# Varying a minibinder against a clostridial GNAT family acetyltransferase

The binder covers a surface made of several strands, a helical patch and the surrounding loops on its target, a GNAT family acetyltransferase from Clostridia. The binder itself is a helical protein of 91 residues.

Target sequence: MAMIDPNGIMPLNFFKYKGVYTGQHNGMRYMLKQTGEKPDLKLSACVWRGPYASCAVKEEDKTTEIFELTEDGRLAAVEWIRQQYESRLDYWKAAPSIKDAVPIVHE

Starting binder sequence: GLSQKELEKILRKLLPGLTKKEAKKFAKLFIKFKAKAKSKKEKAKYKMILANKLKKVIEKSFTPKQKALAYSVFGPEEMSGGVELIFELMN

Folding the sequences together gives this model.
Amino acid sequence: MAMIDPNGIMPLNFFKYKGVYTGQHNGMRYMLKQTGEKPDLKLSACVWRGPYASCAVKEEDKTTEIFELTEDGRLAAVEWIRQQYESRLDYWKAAPSIKDAVPIVHE
Amino acid sequence: GLSQKELEKILRKLLPGLTKKEAKKFAKLFIKFKAKAKSKKEKAKYKMILANKLKKVIEKSFTPKQKALAYSVFGPEEMSGGVELIFELMN
């Protein structure tokens, strides 16, 4: 039961070429993207409770972890996201449905 | 599941600059791609295709206010998370 599976996430080169990948699972939204500066580029993994996008969520409501920008790092990031989901199930389940979401503009 | 008409209504709510024609087109694409995806890799691929198509419409034809509203759910850097939420709603 691999509900957040490395094969369902973009390959390493996508991130090496500055791709941003986002997904969600049962109320948890997540983002994977390149971070840092050459020659020390890394892979950032961030999770937060939906239904809104990262840009509409306060930083205090996000949890972020940094990984190596390598295949091993990509696999570790996906595993970390899976662990974040499993460790706070009730928190994620409490997220409102996108059906009930009203698009918003924060000040 | 959602009917096509229900999905069209939801899409226009979340993406307020979509015309009725565009909402119908995207609703059909969501239904088609959900049915076509046989693996998690294919799901990720189709999710990215839909995200890119939606972003192009948003950037081409939405007003600044409509963009801000759409991007509060879909995010301007990458829209695949919002697309994933729509697929989940269709279950």

All structures and outcomes here are computed predictions, and none has been measured. Each round makes one change to the binder and compares the result with the reference, the best design up to that point. The starting binder is the first reference.

## Round 1: Gly75Ile

Binder Gly75 lies in a loop and only grazes target Ala53 and Cys55. Once Gly75Ile is in the sequence, predicted affinity is lower, so the reference stands.

The isoleucine rests against target Met31 and Ala53, and binder Glu78 gains hydrogen bonds to target Thr22. However, binder Lys47 loses its bond to the Thr22 backbone, and binder Met48 leaves target Tyr21. The added bulk may disturb how the binder's third helix sits.

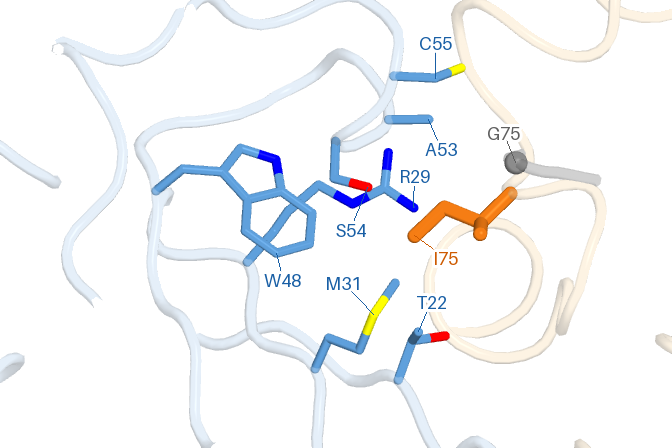
Gly75Ile, with the old residue gray, the new one orange, and target residues including Thr22, Met31, Ala53 and Cys55 blue. Throughout, dashed lines are the polar contacts of just the one model drawn; some don't hold up in repeat predictions, and the text doesn't count them.

## Round 2: Ile10Val

Ile10, in the binder's first helix, makes marginal contact with target Lys99. Ile10Val leaves predicted binding essentially unchanged and is not kept.

Valine has no lasting contact with the target. The methylene group it lacks probably contributes little.

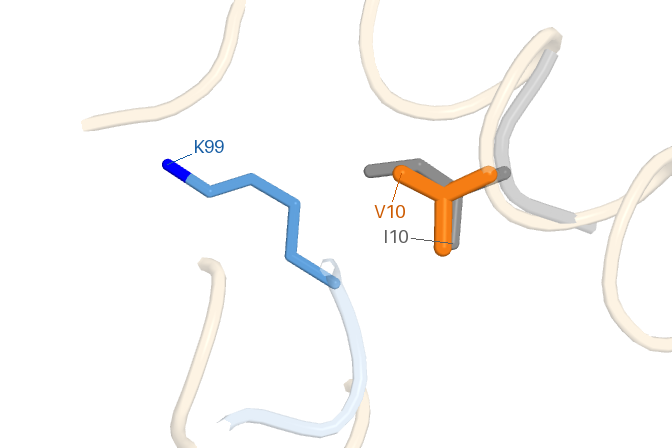
Ile10Val beside target Lys99.

## Round 3: Leu85Ala

Here Leu85Ala is examined, in the binder's fifth helix, where leucine lies against target Gln24, Arg29, Pro51 and Ile98. Modelled binding is greatly enhanced by it, and this variant becomes the reference.

Alanine retains only Gln24 and Ile98, but new contacts form nearby: binder Leu14, Val73 and Ile86 meet target Ala101, Pro103 and Ile98, respectively. Leucine seems too large for this site, and trimming it may let the surrounding nonpolar surfaces close together.

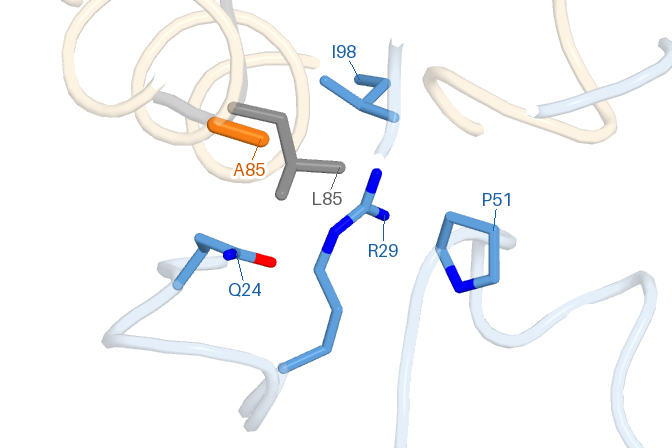
Leu85Ala among target Gln24, Arg29, Pro51 and Ile98.

## Round 4: Leu89Arg

One helical turn further along, binder Leu89 covers target Ile98 and Lys99. With Leu89Arg in place, affinity is expected to fall, and leucine stays.

Arginine only brushes target Ser97 and Ile98. It probably costs hydrophobic packing while bringing a positive charge near the target's lysine. New hydrogen bonds from binder Glu78 to target Ser54 and Cys55 do not make up the difference.

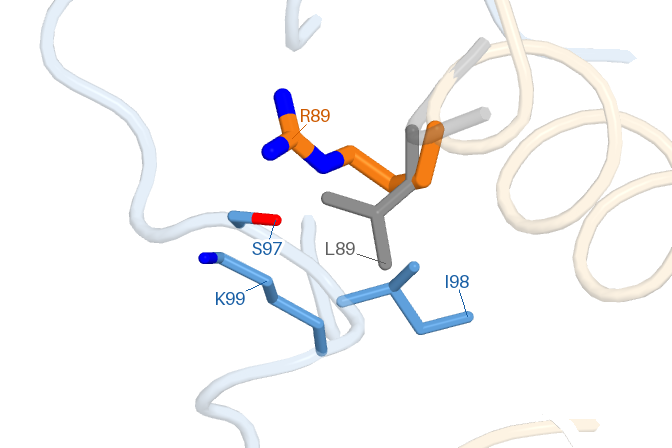
Leu89Arg near target Ser97, Ile98 and Lys99.

## Round 5: Ala85Thr

Binder Ala85 sits against target Gln24 and Ile98. Ala85Thr weakens computed binding and is set aside.

Threonine touches the same pair, but binder Leu14 loses target Ala101. A side chain branched so close to the backbone may bring back some crowding, and it also suits a helix less well than alanine.

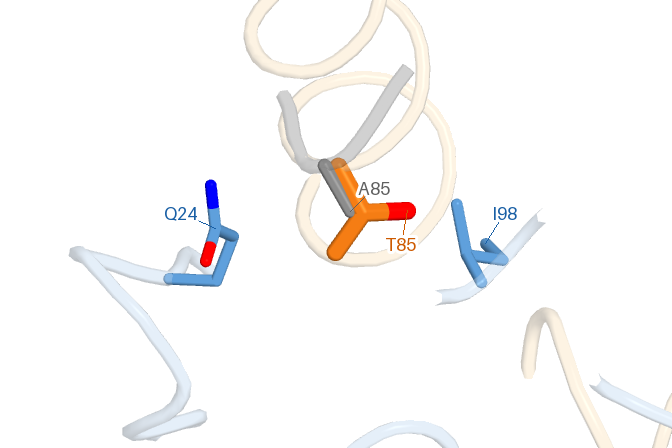
Ala85Thr with target Gln24 and Ile98.

## Round 6: Val73Leu

This round examines Val73Leu in the binder's fourth helix. The valine contacts target Tyr52, Ile98 and Pro103, and its backbone hydrogen-bonds to target Arg29. Predicted binding is largely unaffected, so the reference holds.

Leucine keeps the bond, Tyr52 and Pro103, and trades Ile98 for target Pro51 and Ala101. Binder Leu14 and Ile86 lose target Ala101 and Ile98, respectively, so the packing appears to be merely redistributed.

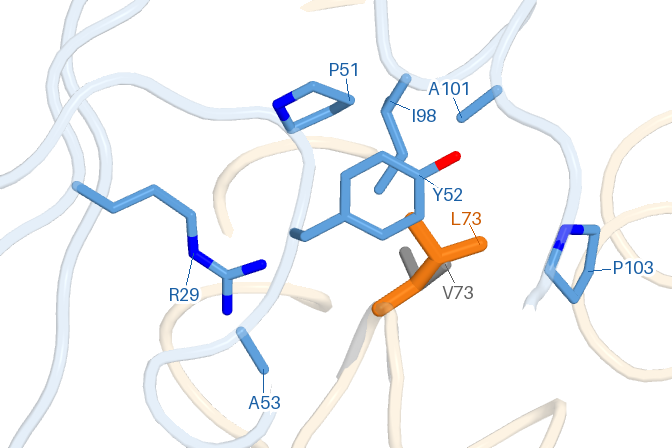
Val73Leu amid target Arg29, Pro51, Tyr52, Ile98, Ala101 and Pro103.

## Round 7: Glu78Asp

Glu78, in a binder loop, leans on target Thr22 and hydrogen-bonds to it through both backbone and side chain. Once Glu78Asp is in the sequence, predicted affinity is higher, and the change joins Leu85Ala in the reference.

Aspartate preserves those bonds, adds one to the Thr22 backbone, and lies against target Val20 and Tyr21. Binder Lys40 also reaches target Ala2. Because the charge is the same, the gain likely comes from a shorter side chain fitting the strand more closely.

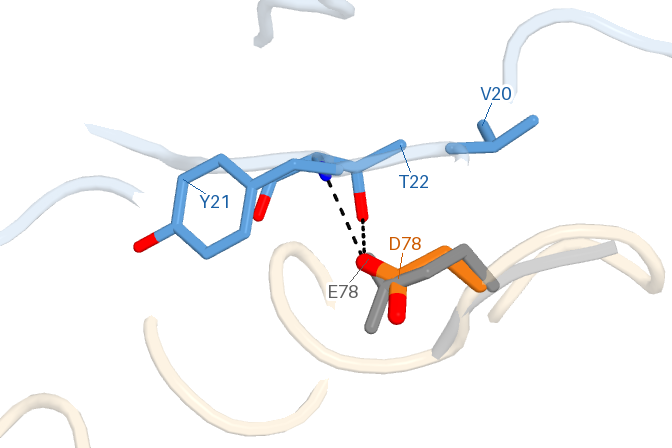
Glu78Asp alongside target Val20, Tyr21 and Thr22.

## Round 8: Leu14Phe

From the first helix, binder Leu14 meets target Ile98, Ala101 and Pro103. Leu14Phe weakens modelled binding and is dropped.

The ring has the same partners, and binder Lys13 gains target Pro103. Yet binder Ile10, Val73 and Ile86 lose target Lys99, Pro103 and Ile98, respectively. The rigid aromatic group may wedge its neighbours away from this patch.

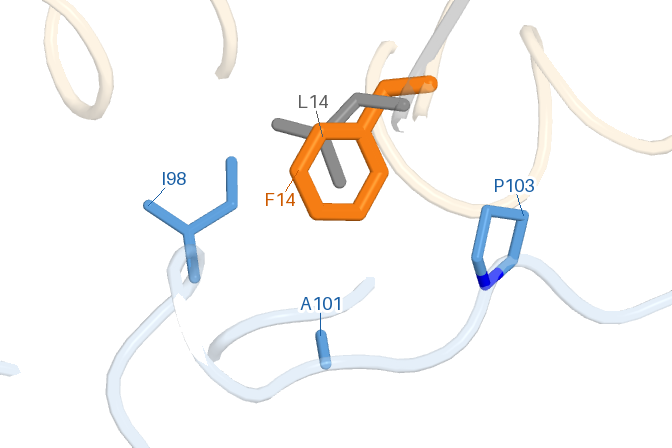
Leu14Phe facing target Ile98, Ala101 and Pro103.

## Round 9: Ala44Leu

Here the change is Ala44Leu, in the binder's third helix, where alanine touches only target Gly8. Predicted binding is enhanced by it, and it is carried into the reference.

Leucine spans target Gly8, Ile9, Met10 and Tyr21, while binder Lys40 gives up target Ala2. The longer side chain plausibly buries hydrophobic surface that alanine cannot reach.

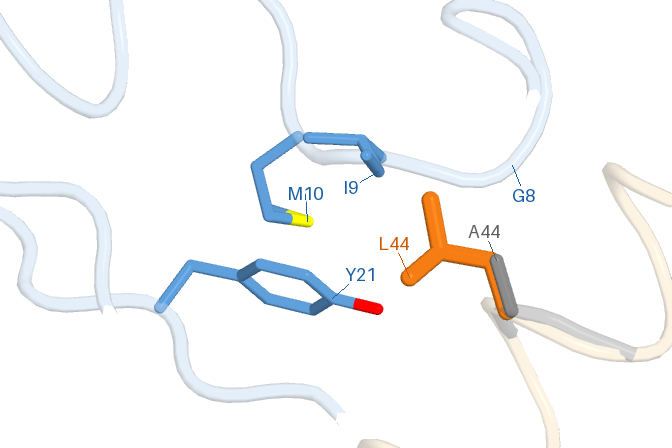
Ala44Leu with target Gly8, Ile9, Met10 and Tyr21.

## Round 10: Ala85Ser

Binder Ala85 still contacts target Gln24 and Ile98. With Ala85Ser in the sequence, computed affinity is about the same, and alanine is retained.

Serine keeps both partners. Binder Lys40 gains a bond to the backbone of target Ala2, while binder Glu88 stops packing against target Gln24 and His25. Set beside leucine and threonine, serine suggests that small size matters more here than polarity.

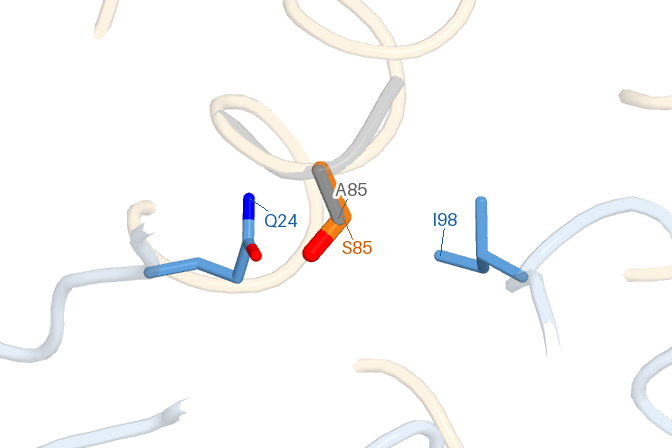
Ala85Ser next to target Gln24 and Ile98.

## Round 11: Lys40Ala

Lys40, in the binder's third helix, lies against target Asp5 and forms a salt bridge with it. Lys40Ala leaves predicted binding about where it was, and the reference stands.

Alanine touches target Asp5 and Asn7 without the bridge. Binder Lys41 also picks up Asn7, and binder Leu14 loses target Ala101. The charge pair seems to add little, as is common where water competes for the charges.

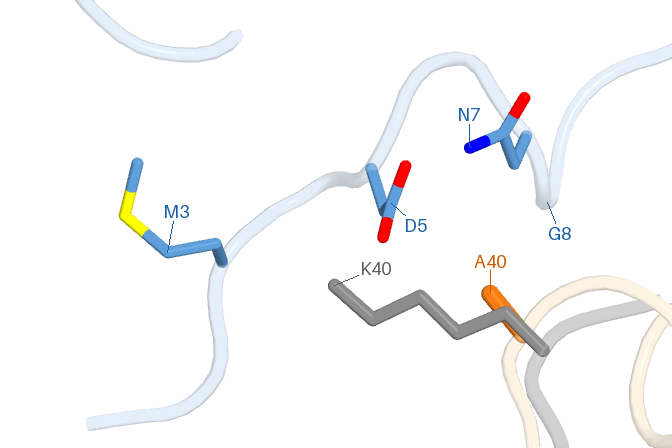
Lys40Ala near target Met3, Asp5, Asn7 and Gly8.

## Round 12: Gly81Lys

Here Gly81Lys is examined in the binder's fifth helix, where the glycine backbone hydrogen-bonds to both the backbone and side chain of target Thr22. Modelled binding is sharply diminished, so glycine stays.

Lysine presses on target Thr22 and Gly23, but both bonds vanish. Binder Lys40 also loses target Asp5, and binder Leu44 loses target Gly8. A side chain here probably holds the helix away from the strand.

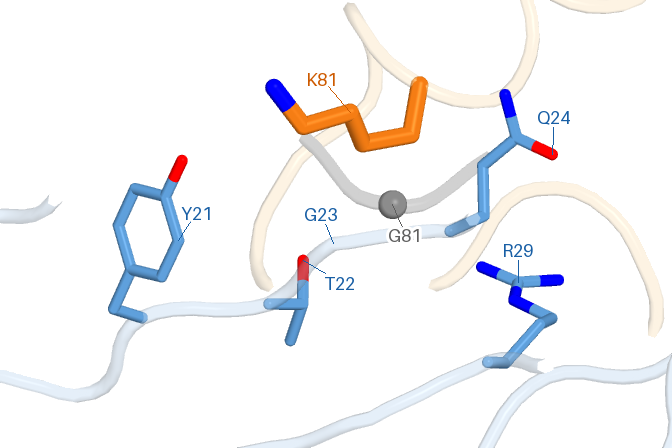
Gly81Lys beside target Tyr21, Thr22, Gly23, Gln24 and Arg29.

## Round 13: Glu88His

Binder Glu88, in the same helix, contacts target Gln24 and His25, with hydrogen bonds to Gln24 and the backbone of target Asn26. Once Glu88His is introduced, expected affinity is roughly unchanged, and the change is not adopted.

Histidine only skims Gln24 and Asn26. The lost contacts do not explain the even result, though these bonds may be worth little more than bonds to water.

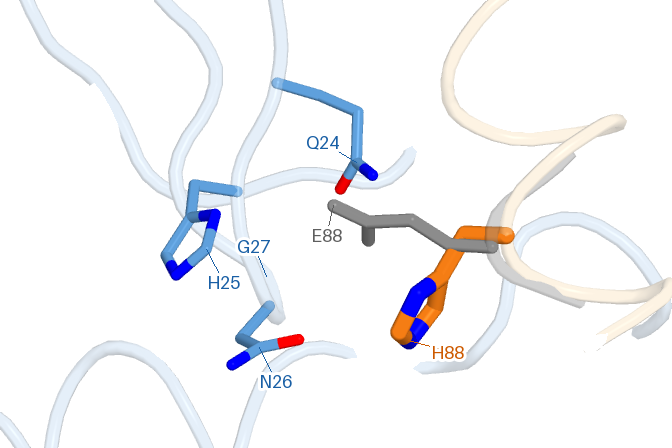
Glu88His with target Gln24, His25, Asn26 and Gly27.

## Round 14: Gly81Tyr

In the reference, binder Gly81 holds target Thr22 through backbone hydrogen bonds. Gly81Tyr greatly weakens predicted binding and is discarded.

Tyrosine spreads over target Thr22, Gly23, Arg29, Trp48 and Ala53 and bonds to the backbone of target Ser54. A bond to the Thr22 side chain survives, but the one between the backbones is lost. Binder Pro76 and Ala85 also part from target Cys55 and Gln24, respectively. As with lysine, bulk appears to block a close approach that new contacts cannot replace.

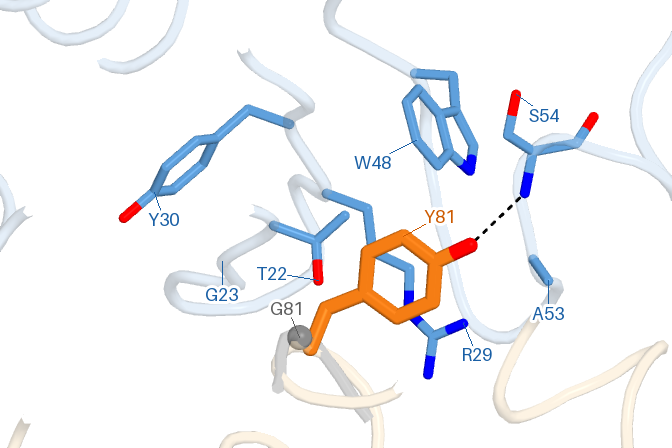
Gly81Tyr among target Thr22, Gly23, Arg29, Trp48, Ala53 and Ser54.

## Round 15: Lys40Arg

This round examines Lys40Arg, at the binder lysine that pairs with target Asp5. Computed binding is practically unaffected, and lysine remains.

Arginine reproduces both the packing and the salt bridge. Since alanine does about as well, this position seems permissive.

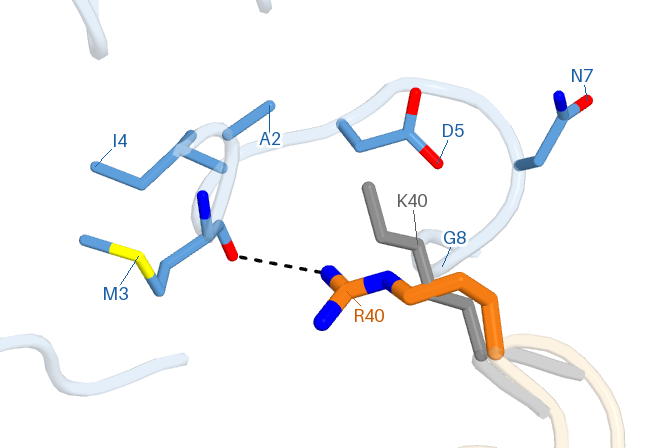
Lys40Arg near target Ala2, Asp5, Asn7 and Gly8.

## Round 16: Glu84Thr

Glu84, in the binder's fifth helix, rests on target Gln24. With Glu84Thr in place, predicted affinity stays about level, and the reference is kept.

Threonine maintains that contact, while binder Lys47 no longer packs against target Tyr21. Neither the length nor the charge of glutamate appears essential here.

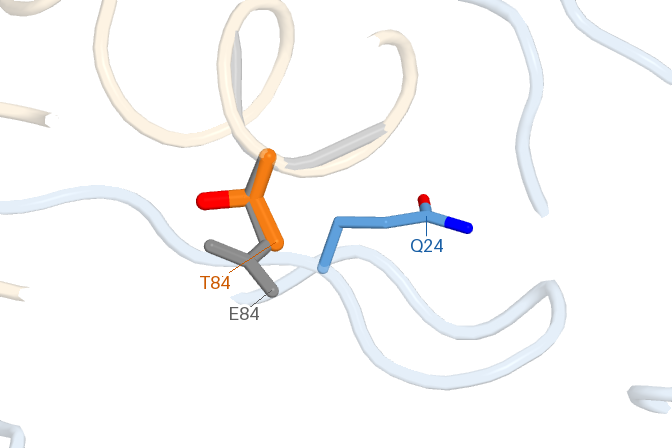
Glu84Thr beside target Gln24.

## The resulting design

The best design carries Ala44Leu + Glu78Asp + Leu85Ala. It is predicted to bind far better than the start, and its interface is modelled with confidence.

Final binder sequence: GLSQKELEKILRKLLPGLTKKEAKKFAKLFIKFKAKAKSKKEKLKYKMILANKLKKVIEKSFTPKQKALAYSVFGPEDMSGGVEAIFELMN

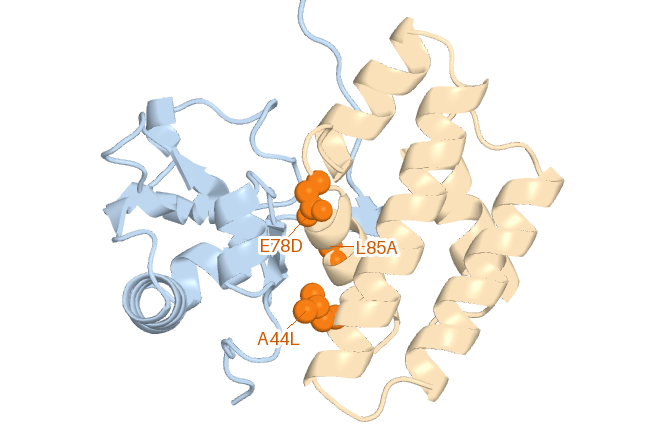
The whole final complex, with the target pale blue, the binder pale orange, and the side chains from Ala44Leu + Glu78Asp + Leu85Ala as orange spheres.

## What this target wants from a binder

The predictions favor a close approach to the target strand around Thr22. Glycine at binder position 81 permits hydrogen bonding between the backbones, and aspartate at 78 fits the same strand better than glutamate. Binder position 85, facing target Gln24 and Ile98, does best with a small residue, alanine or serine.

On either side, the models favor medium-sized aliphatic groups. Binder Leu44 covers target Ile9, Met10 and Tyr21, while binder Leu14, Leu89 and valine or leucine at 73 cover the patch from target Ile98 to Pro103. Binder positions 10, 40, 84 and 88 tolerate the replacements tried.

The predictions argue most strongly against bulk at binder position 81 and leucine at 85. They also disfavor threonine at 85, isoleucine at 75, phenylalanine at 14 and arginine at 89. Added size seems to help only where there is room for it without displacing neighbouring contacts.